The target is an acyl carrier protein from Streptomyces, and the binder is a 66-residue minibinder built from helices.

Target sequence: MTRTDILRVVRTAVGEVLGVAPEAVGETDDLVDTHNVDSLELMEIGVRVERALGVRVEVERVREMRTPADVVAYLRTLTPSGTPEEVTG

Starting binder sequence: SLSDLFKVIREYLNKIESVEQFDEAIAEIFEEFVKMGVPPEEAEEFLQRYPAFMFDYLEERLRRAQ

Predicted complex (target, then binder):
């Protein structure tokens, strides 16, 4: 999956938990300060992302993250499917 | 649905008045998940994944209730 694909997954998960369109979730928005995400909502976001990508996230890493961009960067370390820099030809 | 499971978690955590009731609340949530049709092994695994988040939520709520 590309960075753009992973970002779409994360923004969709956040949007589903918050009841807003993914487009309303800026990738650099502080989820706590801008969107008032509480700890149960953050947990649900994590579970939705794990299920969508087929990965297991580390709890301590998720608790440290503040923005969708932070989450995407972490998830890229967990998803072994083709990286953006991999060339097919 | 996942939203329904999180509604149950929030409902039970909202009922308790101190952190000492946390473990009992988790046990009650487990029983409710099983009644909703979640296989017991899956309910246990789900509730063991992120206990820190549920405890953080409880502390946040109790602090606001002061």

Acyl carrier proteins carry growing acyl chains on a flexible arm attached to a conserved serine. The site studied here surrounds that serine, Ser39. One target helix, from Ser39 to Arg51, supplies a greasy strip of Leu40, Leu42, Met43 and Val47, with Glu44, Arg48 and Glu50 around it. A loop with Arg56 and Val57 leads to a second patch formed by Val59, Val62 and Arg63.

The starting binder meets this surface with its first and third helices. On helix 1, Leu2, Phe6, Ile9 and Leu13 lie along the target helix, and Arg10 forms a salt bridge with target Asp38. On helix 3, Phe46, Tyr50, Phe53 and Met54 cover the greasy strip, while Glu45, Arg49 and Asp56 pair with target charges. Every structure here, and every gain, loss or tie, is a computer's estimate and not a laboratory measurement. Each variant is compared with the incumbent, the best design so far, which at first is the starting binder.

### Variant 1: isoleucine 9 to phenylalanine, arginine 49 to tyrosine

This double swap is a poorer predicted binder, so the incumbent stays. In the incumbent, Arg49 pairs with target Glu50, lies against Arg56 and hydrogen-bonds to the backbone of Val57. Tyr49 keeps the backbone bond and adds contact with Val59, but it has no charge to offer Glu50. Phe9 still reaches Leu40 and gains Met43. The lost salt bridge may outweigh the added greasy contact, though the two swaps are not separated.

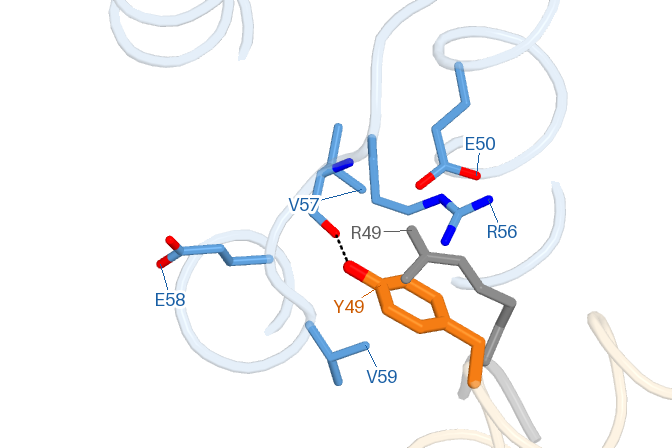
Arginine 49 to tyrosine, with the old side chain in gray, the new one in orange and target residues including Glu50, Arg56 and Val57 in blue. Here and below, any dashes link polar atoms that lie close in one sampled model; only those that persist from model to model count as bonds in the text.

### Variant 2: phenylalanine 6 to leucine

The variant ranks worse than the incumbent, which is kept. Phe6 sits on helix 1 against target Met43 and Glu44, and Leu6 touches the same two residues. Leucine is smaller and lacks the aromatic ring, but the contacts themselves do not explain the loss.

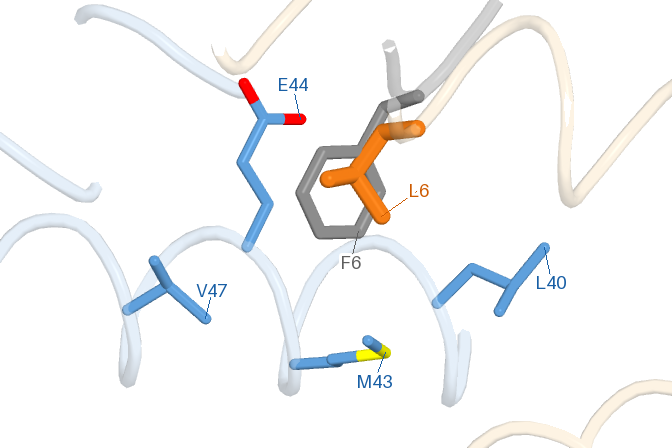
Phenylalanine 6 to leucine, beside target Met43 and Glu44.

### Variant 3: arginine 10 to serine

Here the modelled interface deteriorates, and the swap is not carried forward. Arg10 bridges to target Asp38 and rests on Leu40. Ser10 is short and uncharged, so the salt bridge disappears and only a faint contact with Leu40 remains. Nearby, Phe6 gains Val47 while Leu2 loses Glu44. The missing charge pair is the likeliest reason for the drop.

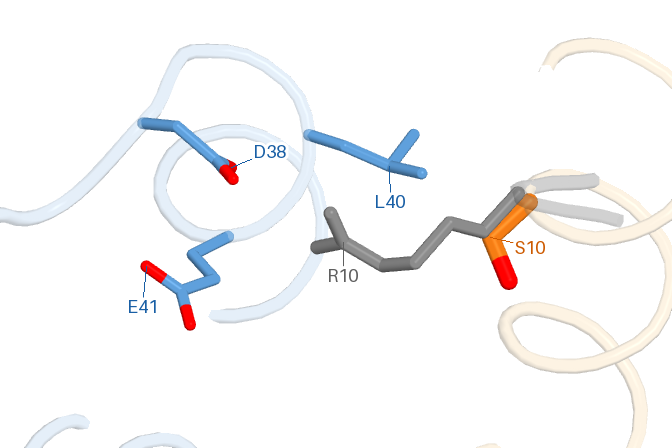
Arginine 10 to serine, beside target Asp38 and Leu40.

### Variant 4: tyrosine 50 to tryptophan

This swap is a predicted gain, and the variant becomes the new incumbent. Tyr50 lies in the middle of helix 3, touching target Met43, Val47, Val57 and Val59 and hydrogen-bonding to Glu50. Trp50 gives up that hydrogen bond, keeps all four greasy contacts and adds Gly46. Elsewhere, Glu60 gains a bond to the backbone of Ser39, and Leu2 loses Glu44. The larger aromatic surface probably suits this greasy pocket better than the tyrosine did.

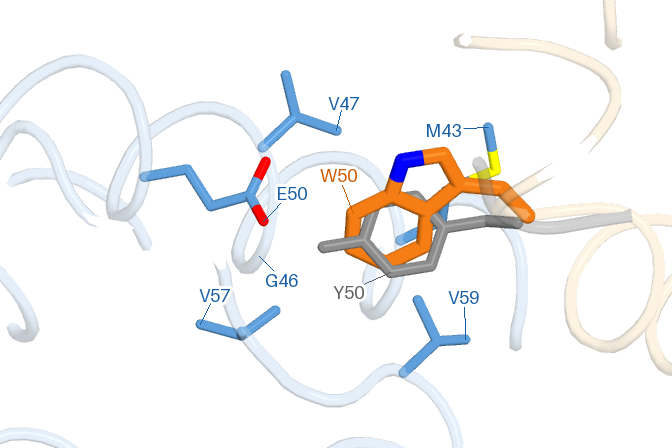
Tyrosine 50 to tryptophan, among target Met43, Gly46, Val47, Val57 and Val59.

### Variant 5: arginine 49 to glutamate, tyrosine 57 to phenylalanine

Together these swaps are expected to make a weaker binder, and the incumbent holds. Glu49 reverses the charge: it now pairs with target Arg56 but sits near Glu50, which it should repel, and the bond to the backbone of Val57 is gone. Phe57 keeps the tyrosine's contacts with Asp38 and Leu40, losing only the hydroxyl. The clash of like charges at Glu50 is a plausible cause, but the pair was tested only as a pair.

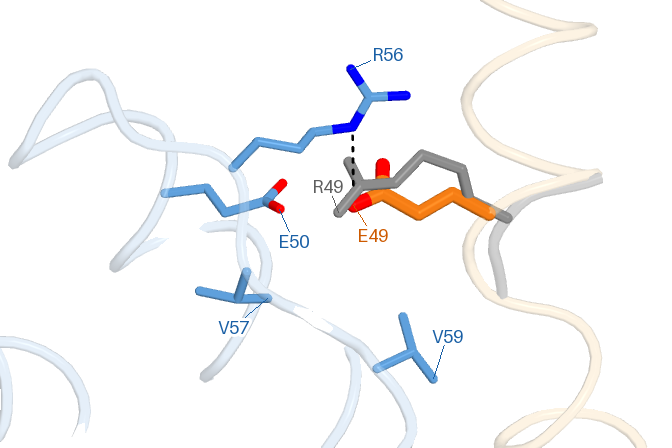
Arginine 49 to glutamate, beside target Glu50, Arg56 and Val57.

### Variant 6: arginine 49 to aspartate, methionine 54 to glutamate

The result is a large predicted loss, and neither swap is kept. In the incumbent, Arg49 serves Glu50 and the loop, while Met54 rests on target Leu40 and Met43. The model of the variant is too uncertain to give reliable contacts for either new residue. Both swaps bring in negative charge, one near Glu50 and the other at a greasy spot, which may be why the predicted complex falters.

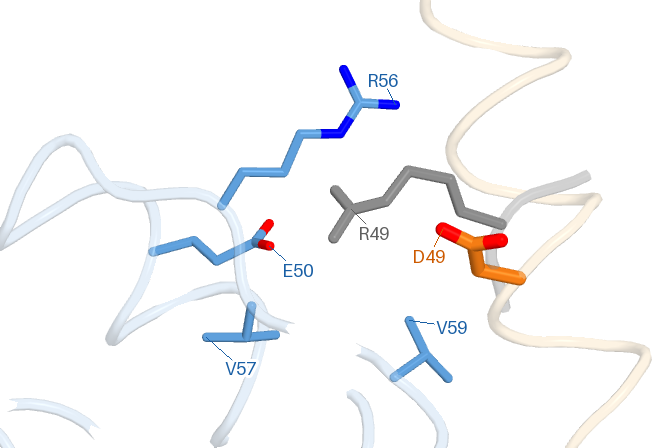
Arginine 49 to aspartate, laid onto the earlier design's pose, near target Glu50, Arg56 and Val57.

### Variant 7: leucine 2 to proline, tyrosine 57 to histidine

This pair ranks worse, leaving the incumbent in place. Leu2, near the start of helix 1, touches target Val47 and Arg48; Pro2 retains only Arg48. Tyr57 covers Asp38 and Leu40, whereas His57 keeps only Leu40. Glu60 also loses its bond to the backbone of Ser39. Less contact at both ends of the interface fits the result, without showing which swap matters more.

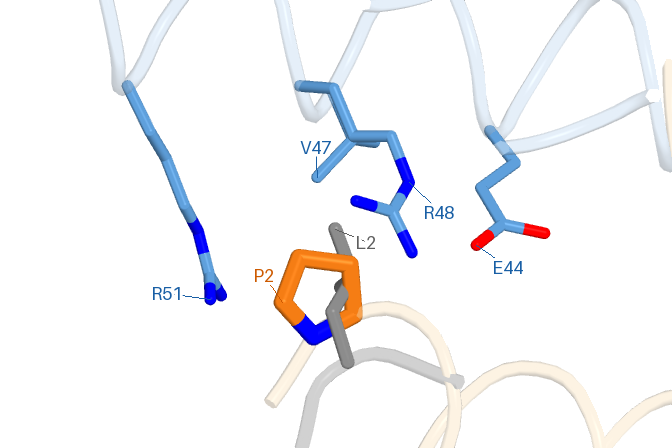
Leucine 2 to proline, beside target Val47 and Arg48.

### Variant 8: phenylalanine 6 to histidine, phenylalanine 53 to aspartate

The modelled interface deteriorates sharply, and the incumbent remains. Phe53 fills the patch made by target Leu42, Met43, Val59, Val62 and Arg63. Asp53 gains a salt bridge with Arg63 but otherwise keeps only Met43. His6 holds Glu44 and loses Met43. Ile9 picks up Met43, yet Leu2 loses Val47 and Arg48, and Ser3 loses its hydrogen bond to Arg48. A charged side chain in a largely greasy patch is a likely contributor, though His6 may share the blame.

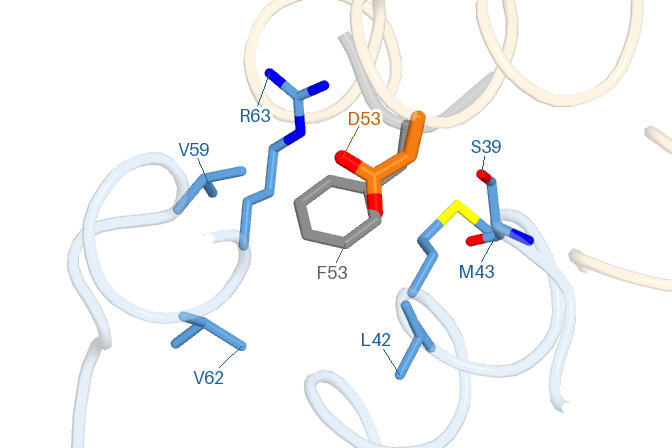
Phenylalanine 53 to aspartate, among target Met43, Val59, Val62 and Arg63.

### Variant 9: glutamate 60 to aspartate

The swap is close to neutral, so the incumbent is retained. Glu60, near the end of helix 3, hydrogen-bonds to target Ser39 through both its side chain and its backbone. Asp60 has the same charge on a shorter side chain and shows no lasting contact with the target. Those bonds therefore seem to add little to the prediction.

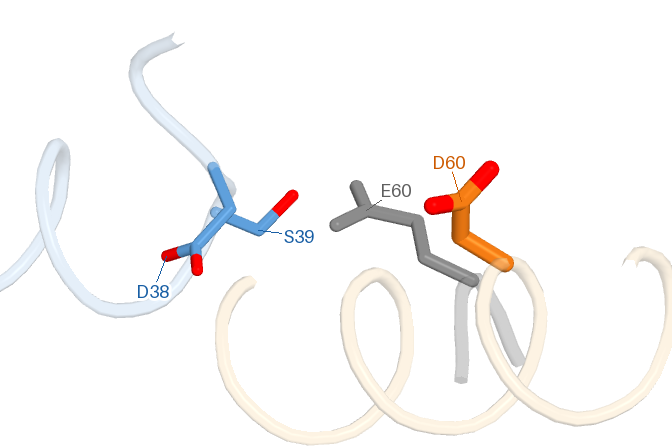
Glutamate 60 to aspartate, near target Ser39 and Asp38.

### Variant 10: leucine 13 to isoleucine, aspartate 56 to phenylalanine

This variant is a poorer predicted binder and is set aside. Leu13 touches target Leu40, a contact that Ile13 does not hold. Asp56 forms a salt bridge with Arg63; Phe56 lies against the same arginine without a charge to pair with it. Phe53 gains Ser39, while Ala52 loses Arg63. The broken salt bridge may count most, but the swap at position 13 clouds the reading.

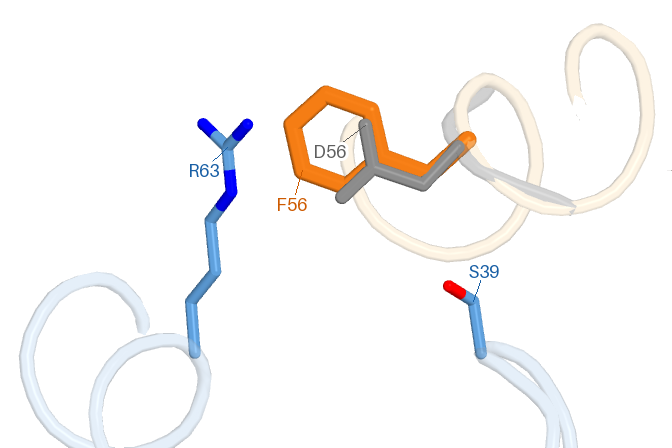
Aspartate 56 to phenylalanine, beside target Arg63 and Ser39.

### Variant 11: tryptophan 50 to methionine

A large predicted loss follows, and Trp50 stays in the incumbent. Met50 keeps target Met43 but loses Gly46, Val47, Val57 and Val59. The damage spreads: Phe46 loses Met43, and Met54 loses both Leu40 and Met43. Phe6 gains Leu40 and Phe53 gains Ser39, apparently without making up for it. Methionine is greasy too, so the likely shortfall is the broad aromatic surface.

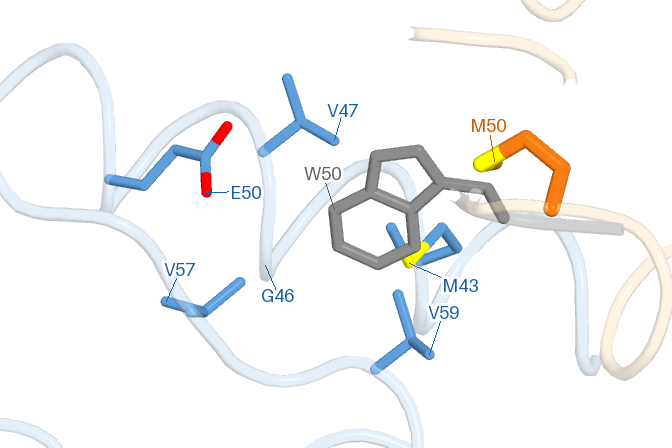
Tryptophan 50 to methionine, among target Met43, Gly46, Val47, Val57 and Val59.

### Variant 12: phenylalanine 6 to threonine

The prediction barely moves, and the incumbent is kept. Phe6 touches target Met43 and Glu44; Thr6 drops the greasy contact and hydrogen-bonds to Glu44 instead. Leu2 regains Glu44, while Ser3 loses its bond to Arg48 and Glu60 loses its bond to the backbone of Ser39. The new polar bond may offset the lost ring.

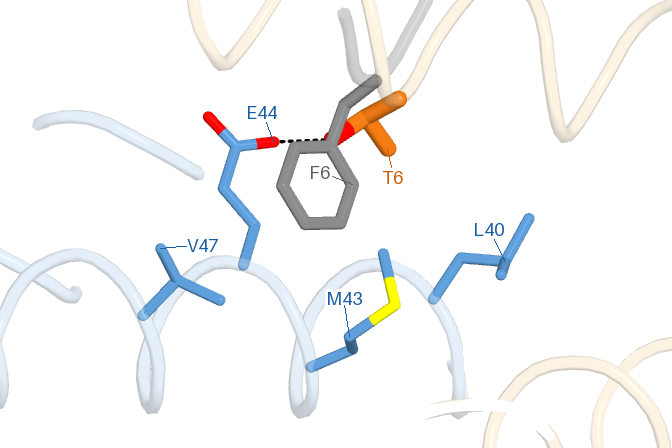
Phenylalanine 6 to threonine, beside target Met43 and Glu44.

### Variant 13: methionine 54 to proline, tyrosine 57 to alanine

This pair ranks far worse, and the incumbent is unchanged. Met54 covers target Leu40 and Met43, and Tyr57 covers Asp38 and Leu40. The variant's model gives no dependable placement for Pro54 or Ala57. Proline tends to disrupt a helix, and alanine removes most of the tyrosine's surface; either could be responsible.

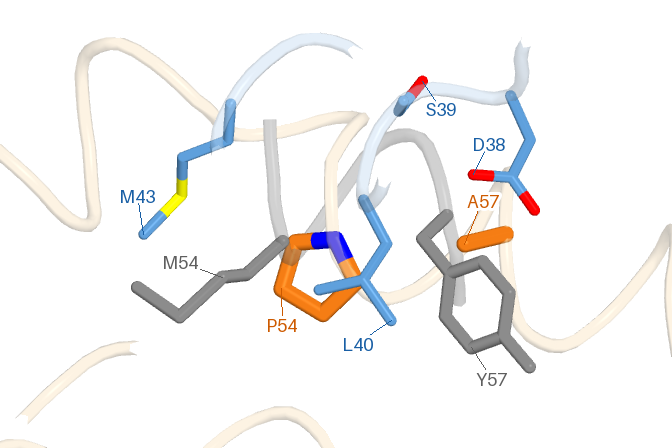
Methionine 54 to proline and tyrosine 57 to alanine, near target Asp38, Leu40 and Met43.

### Variant 14: leucine 13 to phenylalanine, tryptophan 50 to isoleucine

The double swap is expected to be a weaker binder, and it goes no further. Phe13 fails to hold Leu13's contact with target Leu40. Ile50 keeps Met43 but loses Gly46, Val47, Val57 and Val59, and Phe46 and Met54 again lose contacts around it. Arg49 gains Val59, Phe6 gains Leu40 and Leu2 gains Glu44. Ile50 lacks the tryptophan's wide ring, which probably hurts, though Phe13 may contribute.

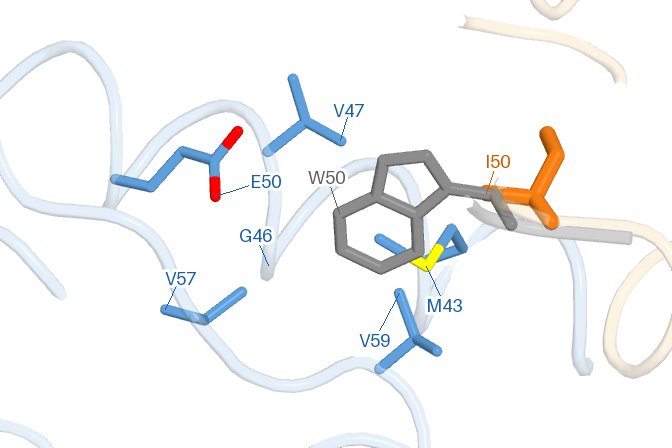
Tryptophan 50 to isoleucine, among target Met43, Gly46, Val47, Val57 and Val59.

### Variant 15: arginine 49 to asparagine

On its own, this swap is a predicted loss, and the incumbent keeps Arg49. Asn49 is polar but neutral. It loses the salt bridge with target Glu50 and the bond to the backbone of Val57, leaving only slight contact with Arg56 and Val59. Leu2 gains Glu44, and Glu60 loses its bond to the backbone of Ser39. Losing the positive charge opposite Glu50 is the simplest explanation.

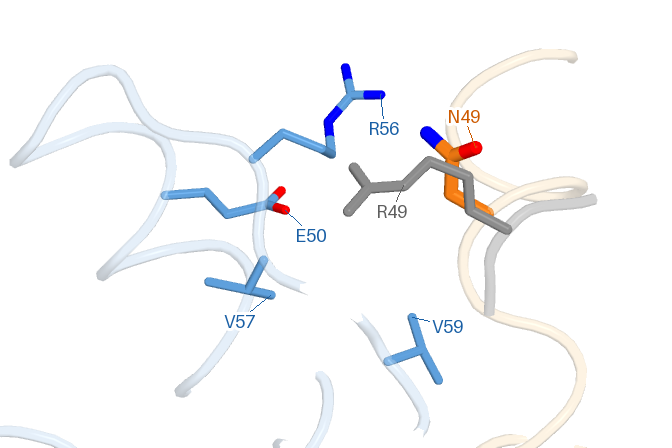
Arginine 49 to asparagine, beside target Glu50, Arg56, Val57 and Val59.

### Variant 16: leucine 2 to isoleucine, phenylalanine 53 to leucine

The modelled interface improves, and both swaps pass into a new incumbent. Leu2 touches target Val47 and Arg48; Ile2 keeps both and adds Glu44 and Arg51. Leu53 gives up Leu42, gains Ser39 and holds Met43, Val59, Val62 and Arg63. Both positions stay greasy while their contacts shift, which may fit the surface better, but the gain belongs to the pair.

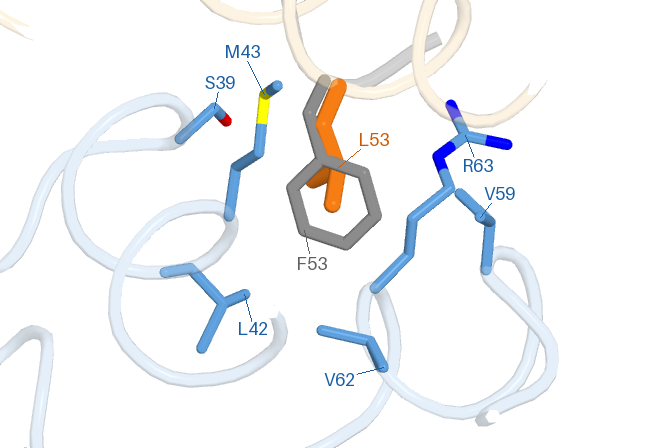
Phenylalanine 53 to leucine, among target Ser39, Met43, Val59, Val62 and Arg63.

### Variant 17: phenylalanine 6 to threonine

Retested on the new incumbent, this swap again makes no real difference, and Phe6 stays. Phe6 now touches target Val47 as well as Met43 and Glu44. Thr6 exchanges these greasy contacts for one with Leu40 and a hydrogen bond to Glu44. Ile9 gains Met43, and Ser3 loses its bond to Arg48. As before, the polar bond may balance the lost ring.

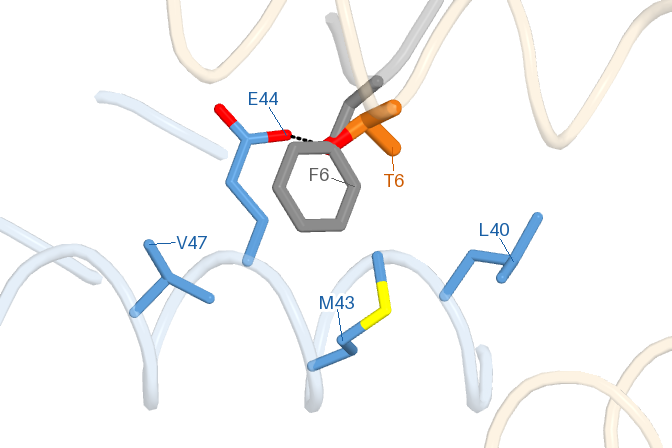
Phenylalanine 6 to threonine in the newer design, near target Leu40, Met43, Glu44 and Val47.

### The final design and what the target wants

The best design is the incumbent from variant 16, a large predicted gain over the starting binder. It differs by isoleucine 2, tryptophan 50 and leucine 53.

Final binder sequence: SISDLFKVIREYLNKIESVEQFDEAIAEIFEEFVKMGVPPEEAEEFLQRWPALMFDYLEERLRRAQ

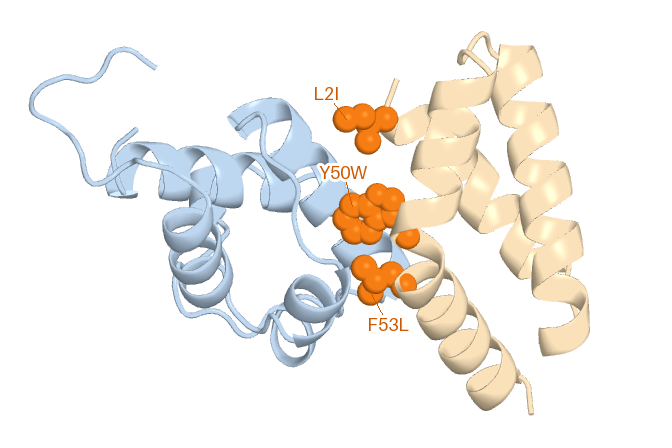
The whole final complex, with the target in pale blue, the binder in pale orange and the side chains that differ from the start as orange spheres.

The predictions favor a broad aromatic side chain at position 50, against target Met43, Gly46, Val47, Val57 and Val59. Tryptophan ranks above tyrosine, and methionine is much worse; isoleucine also loses, though alongside another swap. Position 53 calls for a greasy side chain over Met43, Val59 and Val62. Leucine does well there together with isoleucine 2, while aspartate appears only in a failing pair.

Charge matters at the edges. Arginine 10 suits Asp38, and arginine 49 suits Glu50: serine at the first and asparagine at the second each lose when tried alone. Aspartate 56 opposite Arg63 looks worth keeping, on the less certain evidence of a double swap. The same caution applies to leucine 13, methionine 54 and tyrosine 57, whose replacements always came with a partner.

Some positions are more forgiving. Glutamate or aspartate serves equally well at position 60, and position 6 accepts phenylalanine or threonine, although leucine ranks worse there for reasons the contacts leave open. Above all, the predictions advise against shrinking the aromatic surface at position 50 or removing the positive charges that face Asp38 and Glu50. They also give reason to be wary of placing acids in the greasy center or proline within helix 3.